The target is holo-[acyl-carrier-protein] synthase from Limosilactobacillus reuteri.

Target sequence: MIKGIGIDITEIERVKKAATAHSQFIQHVLTPTELEQYSQFSGQRSVEYLAGRWSLKESFAKAYGTGIGANLGFHDIEIIDNQYGAPIVTKSPYNGNAHASVSHTATLVMTEVILESENK

Starting nanobody, numbered sequentially along the chain: EVQLVESGGGLVQAGGSLRLSCAASGFTASKVEMDWYRQAPGKQRVVVASITSVGTTNYSNSVKGRFTISRDNAKNTVYLQMNSLKPEDTAVYYCAADLLRSPDDLYDYWGQGTQVTVSS

The two are predicted to dock like this:
Amino acid sequence: MIKGIGIDITEIERVKKAATAHSQFIQHVLTPTELEQYSQFSGQRSVEYLAGRWSLKESFAKAYGTGIGANLGFHDIEIIDNQYGAPIVTKSPYNGNAHASVSHTATLVMTEVILESENK
Amino acid sequence: EVQLVESGGGLVQAGGSLRLSCAASGFTASKVEMDWYRQAPGKQRVVVASITSVGTTNYSNSVKGRFTISRDNAKNTVYLQMNSLKPEDTAVYYCAADLLRSPDDLYDYWGQGTQVTVSS
């Protein structure tokens, strides 16, 4: 049973500007485990990864129903690429299955998170 | 007035332990994310541990299993228990309170830091 759906579209340049303007922005958005993946990228790919994680966590927050804030922060959600490059939610406050997908153009990232009830 | 005051740093032999404290005033520490960062000489300040407002903890791989972040809400204080210390843990350790609402709306509050020196 689907409990929530969230989508987000984010301008990659807006995230790049924030990361440039604030030295701690990247570490604020990414968990330490995500930072390790991030550090393996350079150039445009690293910006795409960061914007993707920002957007995925926005989509999660919309699916969860709270938005990012006092009850759900960026470090409450961890999303790690598997060996095929697919985003897997490895940590979240949601007690059930969370599914994530990312797509992007040269300038935009689009993400979706679907929360469904736990199967027994 | 928001203040974060770190204490508990010092000189310790490799393999030893220290407990850092961060006393918060001017806000309720349990309602925001609290982080421990460290900065080695000539290096950038990096996150080593975080505890979110809902209690999620995160650790960098370099300290995972050795460091434990915790919070005492009655004392409005955050702790970093550091065990099995190594010379590479030598740094100034900072307590931070982090608020991120949008790419353009990031608030950081920092303590002045406490020096940790681990001798071989």

Every structure and effect described here comes from a computer model's assessment of the interface, not from measurement.

## Candidate 1: three changes in CDR3

The binder takes Asp98Asn, Leu106Phe and Asp108Leu, and ranks about level with the starting design. Asn98 rests against target His28 as the aspartate did. Phe106 keeps the leucine's contacts with target His22, Phe25 and His28 and adds Gln24, which Leu108 also meets. The extra contact brings no net gain, so the starting design remains the incumbent.

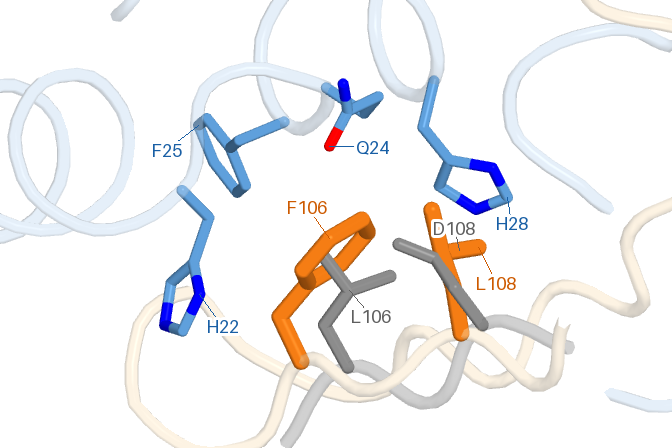
Leu106Phe and Asp108Leu, with old side chains in gray, new ones in orange, and target His22, Gln24, Phe25 and His28 in blue. Here and below, any dashes link polar atoms that lie close in one sampled model; the text goes by what most predictions agree on, which may be fewer bonds.

## Candidate 2: longer side chains in two loops

With Thr56Tyr, Asn58Gln and Asp98Met, the nanobody is predicted to bind far worse. In the incumbent, Thr56 hydrogen-bonds to target Asp76, and Asn58 to target Lys91 and the His75 backbone. Longer side chains may overshoot these partners, but no reliable complex emerges, and no single substitution can be blamed.

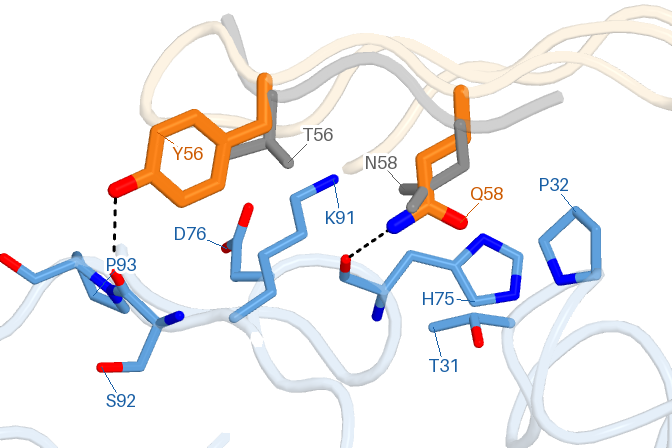
Asn58Gln and Thr56Tyr near target Pro32, His75, Asp76 and Lys91.

## Candidate 3: aspartate at 106

Leu106Asp ranks far lower than the incumbent. The leucine lies against three target rings, His22, Phe25 and His28, and the model cannot place the variant with confidence. In this version of the loop, losing nonpolar surface and partly burying a charge may cost too much.

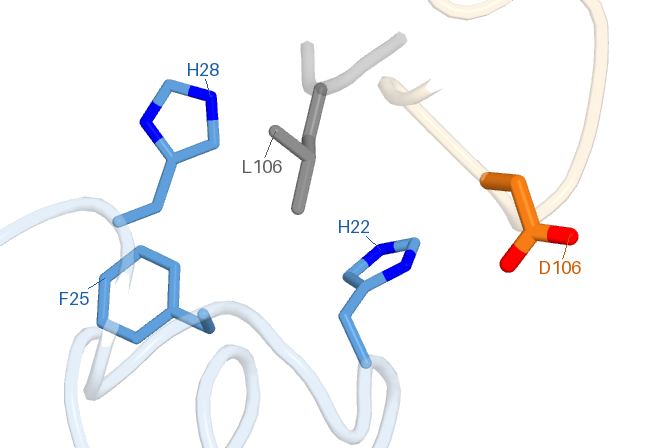
Leu106Asp laid onto the earlier pose, beside target His22, Phe25 and His28.

## Candidate 4: valine at 52

Predicted binding is much worse with Thr52Val. The threonine touches target His75 and Asp76 and hydrogen-bonds to the latter, while the variant has no dependable pose. Valine is nearly the same shape, with a methyl in place of the hydroxyl, so the lost hydrogen bond is the likely cause.

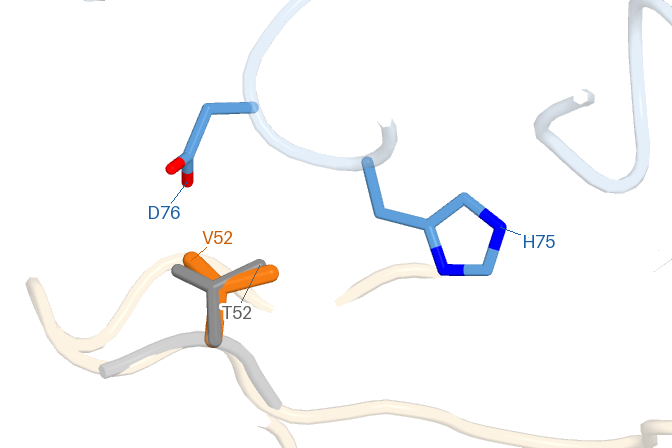
Thr52Val superimposed on the earlier pose, with target His75 and Asp76.

## Candidate 5: lysine at 56

Thr56Lys drops far down the ranking. Lysine might seem a natural partner for target Asp76, but the threonine already touches and hydrogen-bonds to it, and the variant's placement is uncertain. A short hydroxyl-bearing side chain probably fits where a long, flexible cation does not.

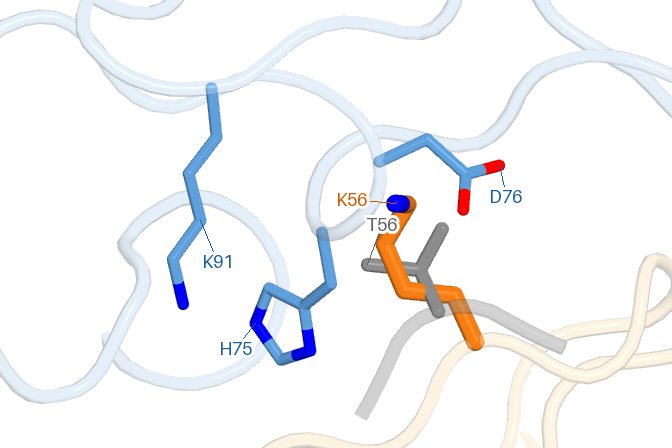
Thr56Lys among target His75, Asp76 and Lys91.

## Candidate 6: positions 53, 54 and 98

Together, Ser53Leu, Val54Gln and Asp98Gln are predicted to bind worse. Both glutamines gain hydrogen bonds, Gln54 to the backbone of target Asn71 and Gln98 to target His28. Leu53 touches target Ala70 but cannot make the serine's hydrogen bond to its backbone. That loss may outweigh the gains, although the three effects cannot be separated.

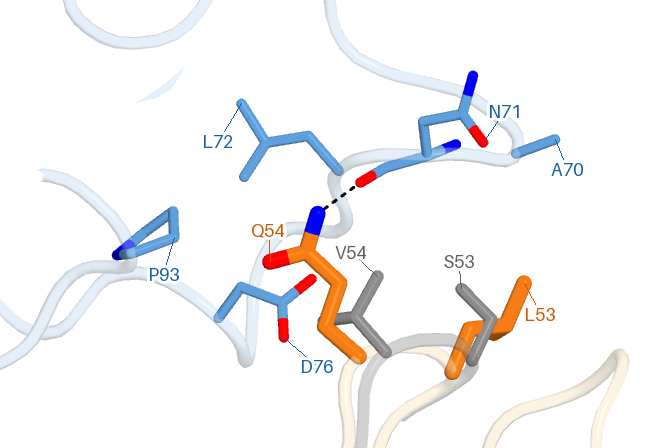
Val54Gln and Ser53Leu next to target Ala70, Asn71 and Asp76.

## Candidate 7: leucine at 103

Pro103Leu ranks higher and becomes the incumbent. The CDR3 proline touches target Arg14 and Trp54, and leucine keeps both while reaching Val15 and Phe25. It appears to fill more of a largely hydrophobic patch formed by the target's helices. Removing proline may also let the loop settle differently.

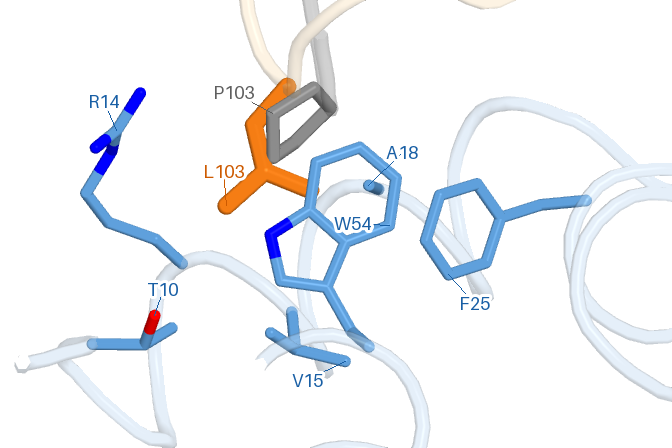
Pro103Leu with target Arg14, Val15, Phe25 and Trp54.

## Candidate 8: aspartate at 106 alongside Leu103

Applied to the new incumbent, Leu106Asp is again predicted to bind far worse. Leu106 now sits against target Ala18, His22 and Phe25, and replacing it leaves no trustworthy pose. As before, exchanging nonpolar contact for a charge is a plausible cause.

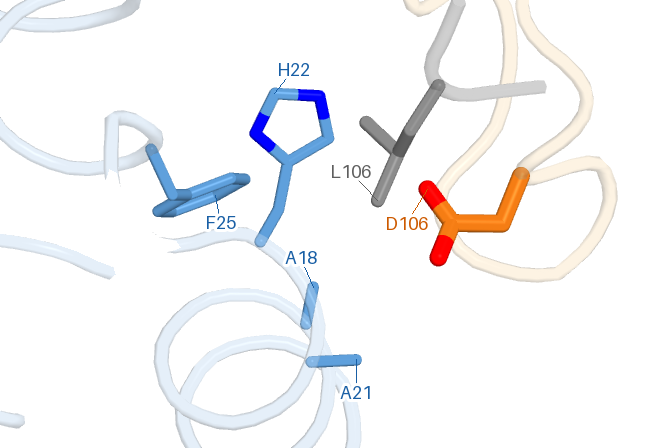
Leu106Asp near target Ala18, Ala21, His22 and Phe25.

## Candidate 9: redistributing charge

The combination of Asn58Asp, Arg101Asn and Asp108Gln ranks far lower. In the incumbent, Asn58 hydrogen-bonds to target Lys91 and the His75 backbone, Arg101 touches target Gly69, and Asp108 hydrogen-bonds to target His28. Aspartate lacks asparagine's hydrogen-bond donor, which could matter at 58, but the modelled complex is too uncertain to show what gives way.

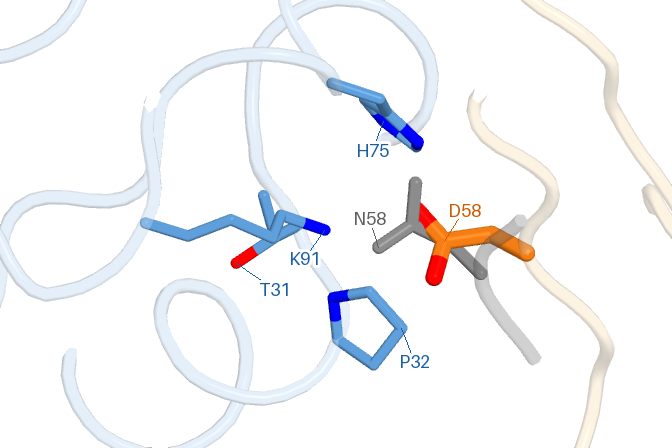
Asn58Asp beside target Thr31, Pro32, His75 and Lys91.

## Candidate 10: positions 98, 106 and 107

Asp98Val, Leu106Asp and Tyr107Glu give a design predicted to bind far better, and all three carry forward. Val98 stays against target His28 but gives up the hydrogen bond that Asp98 made. Asp106 now bonds to that histidine while lying against target His22 and Phe25. Glu107 has no consistent contact. Elsewhere, binder Asn58 gains contact with target Thr31, and binder Leu100 with target Val29.

Leu106Asp alone ranks far lower in two backgrounds, so context clearly matters. One reading is that aspartates at 98 and 106 crowd two negative charges around target His28, and valine at 98 frees Asp106 to be its partner. No candidate isolates Asp98Val or Tyr107Glu, however, so the credit belongs to the set.

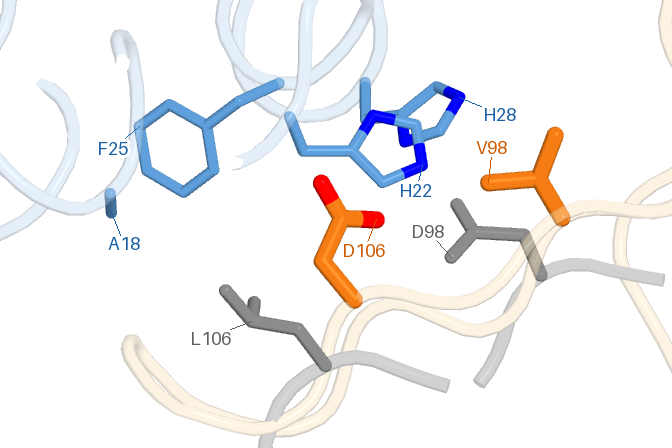
Leu106Asp and Asp98Val with target Ala18, His22, Phe25 and His28.

## Candidate 11: lysine at 104

Asp104Lys falls far below the new incumbent. The aspartate forms a salt bridge with target Arg14, and the variant finds no convincing pose. Reversing the charge presumably turns that attraction into repulsion.

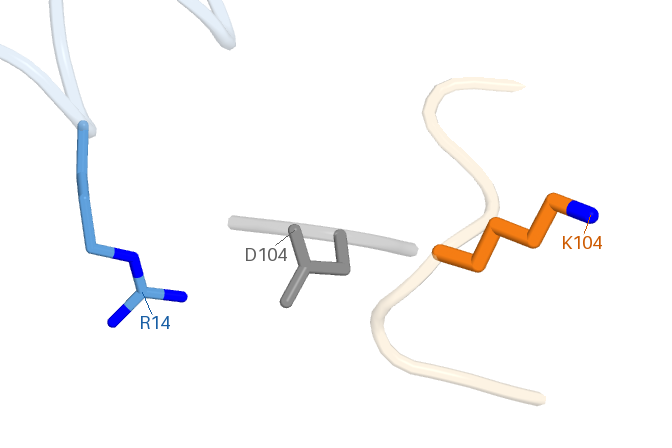
Asp104Lys laid onto the earlier pose, next to target Arg14.

## Candidate 12: aspartate at 53

The model predicts much worse binding for Ser53Asp. Serine hydrogen-bonds to the backbone of target Ala70, and the aspartate variant cannot be placed reliably. If the hydroxyl acts as a donor, neither a carboxylate nor the leucine of candidate 6 could stand in for it.

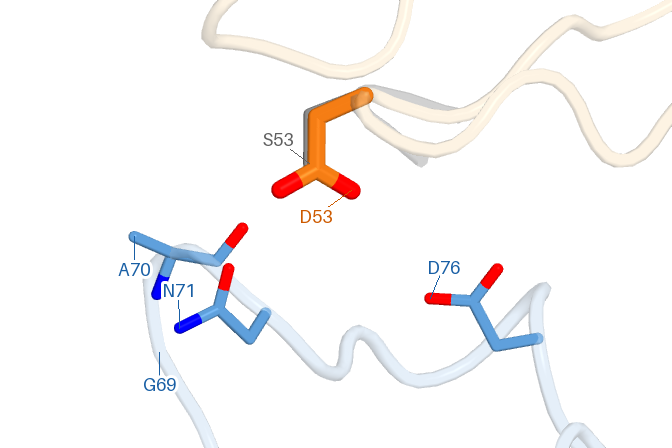
Ser53Asp superimposed on the earlier pose, with target Gly69, Ala70, Asn71 and Asp76.

## Candidate 13: positions 35, 58 and 108

With Asp35Tyr, Asn58Asp and Asp108Glu, the design ranks far lower. Asp58 gains a salt bridge to target Lys91, but loses the bond to the His75 backbone and sits near the negative Glu78. Tyr35 presses against target His28 and His75, while binder Glu33 loses its hold on His75 and ends up near target Asp76. Glu108 lacks the aspartate's bond to target His22. Lost hydrogen bonds and two like-charge pairings probably outweigh the new contacts.

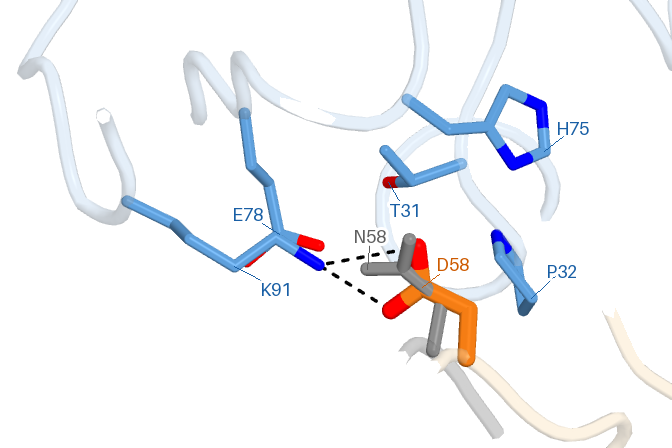
Asn58Asp among target Pro32, His75, Glu78 and Lys91.

## Candidate 14: proline at 35

Asp35Pro leaves the ranking essentially unchanged and is not kept. The aspartate only grazes target His75, and proline makes no lasting contact, so there seems to be little to lose here. Binder Val47 also stops packing against target Gln27, at no evident cost.

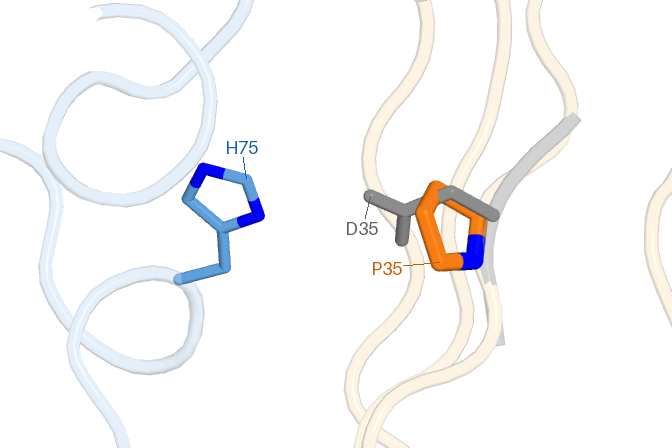
Asp35Pro near target His75.

## Candidate 15: lysine at 98

Val98Lys is predicted to bind far worse. Valine rests on target His28, whereas the lysine variant has no well-defined pose. A long, charged side chain may be hard to accommodate beside a histidine already surrounded by binder residues 100, 106 and 108.

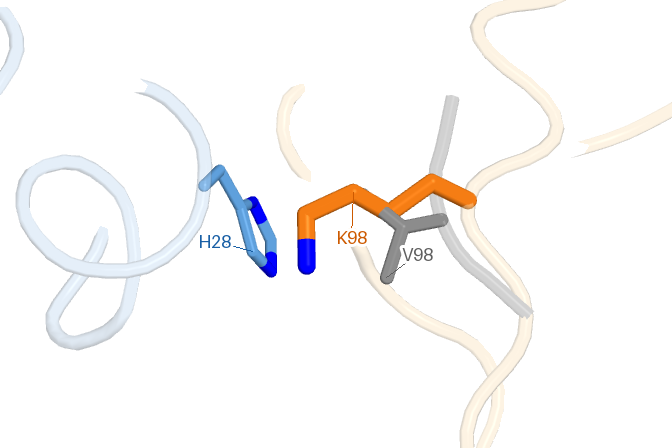
Val98Lys laid onto the earlier pose, beside target His28.

## Candidate 16: leucine at 54

Predicted binding improves with Val54Leu, making this the incumbent. Valine touches only target Asn71, while leucine also reaches Leu72, Asp76 and Pro93. One more carbon seems to let CDR2 cover more of the target's loops while keeping the neighboring hydrogen bonds.

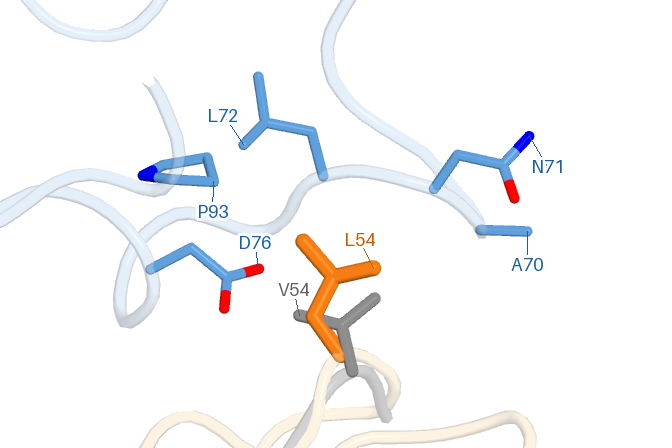
Val54Leu with target Asn71, Leu72, Asp76 and Pro93.

## Candidate 17: histidine at 58

Asn58His ranks lower. Histidine preserves the contacts with target Thr31 and Pro32 and the bond to the His75 backbone, but touches Lys91 without hydrogen-bonding to it. The backbone of binder Thr57 loses its bond to that lysine too, and framework contacts shift. The ring seems to reproduce only half of asparagine's bridging role.

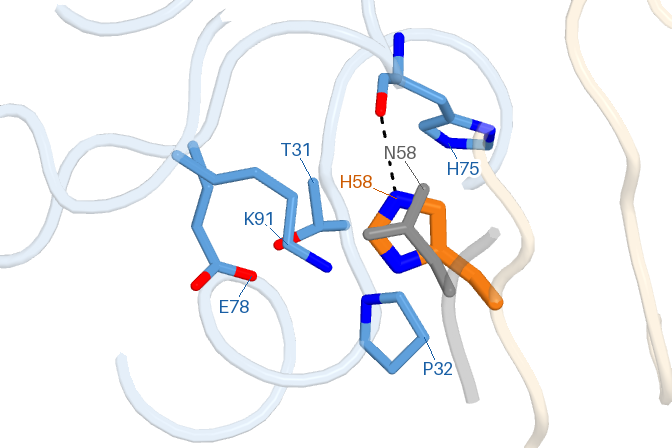
Asn58His beside target Thr31, Pro32, His75 and Lys91.

## Candidate 18: two serines and a tryptophan

Thr56Ser, Asn58Ser and Leu103Trp together rank far below the incumbent. Both serines hydrogen-bond to target Lys91, but the bonds to Asp76 and the His75 backbone are gone. Trp103 gains target Thr10 and loses Phe25, and binder Leu100 loses target Phe25 and Val29. The thinner CDR2 network, the disturbed CDR3 packing or both could be responsible.

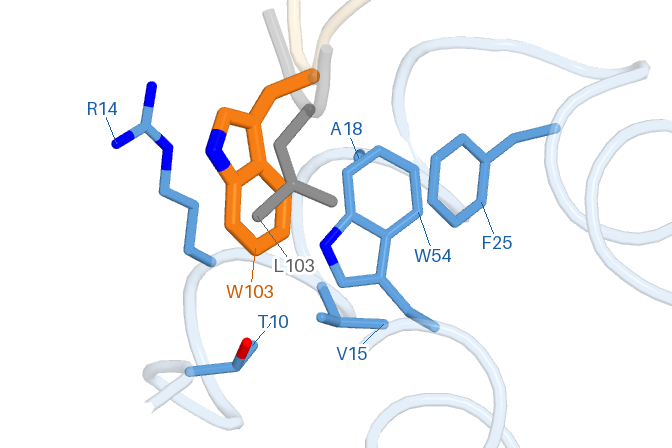
Leu103Trp among target Thr10, Arg14, Val15, Phe25 and Trp54.

## The final design

Candidate 16 is the best design overall and is predicted to bind far better than the start. It carries Val54Leu, Asp98Val, Pro103Leu, Leu106Asp and Tyr107Glu.

Final sequence: EVQLVESGGGLVQAGGSLRLSCAASGFTASKVEMDWYRQAPGKQRVVVASITSLGTTNYSNSVKGRFTISRDNAKNTVYLQMNSLKPEDTAVYYCAAVLLRSLDDDEDYWGQGTQVTVSS

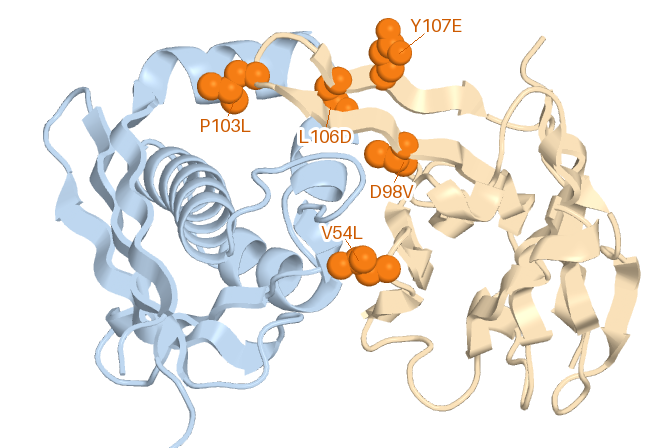
The final complex, with the target in pale blue, the binder in pale orange and side chains that differ from the start as orange spheres.

## What this target wants

In CDR2, the predictions favor short polar side chains with well-placed hydrogen bonds: Thr52 and Thr56 for target Asp76, Ser53 for the target's Ala70 backbone, and Asn58 between target Lys91 and the His75 backbone. Position 54 rewards the longer nonpolar reach of leucine.

In CDR3, they favor leucine at 103, which joins binder Leu100 on the hydrophobic patch around target Phe25 and Trp54, and an acid at 104 facing target Arg14. Around target His22 and His28, the preferred arrangement is Val98 with Asp106, introduced together with Glu107 and flanked by Asp108. Binder Glu33 holds target His75, and framework residues 37, 45, 47, 61 and 110 meet target Gln24, Gln27 and Glu36, though no candidate tests these positions.

The predictions argue against lysine at 56, 98 or 104, aspartate at 53, removing the hydroxyl at 52, and introducing Asp106 on its own. Every candidate that replaces Asn58 also ranks lower, so that side chain is best left in place.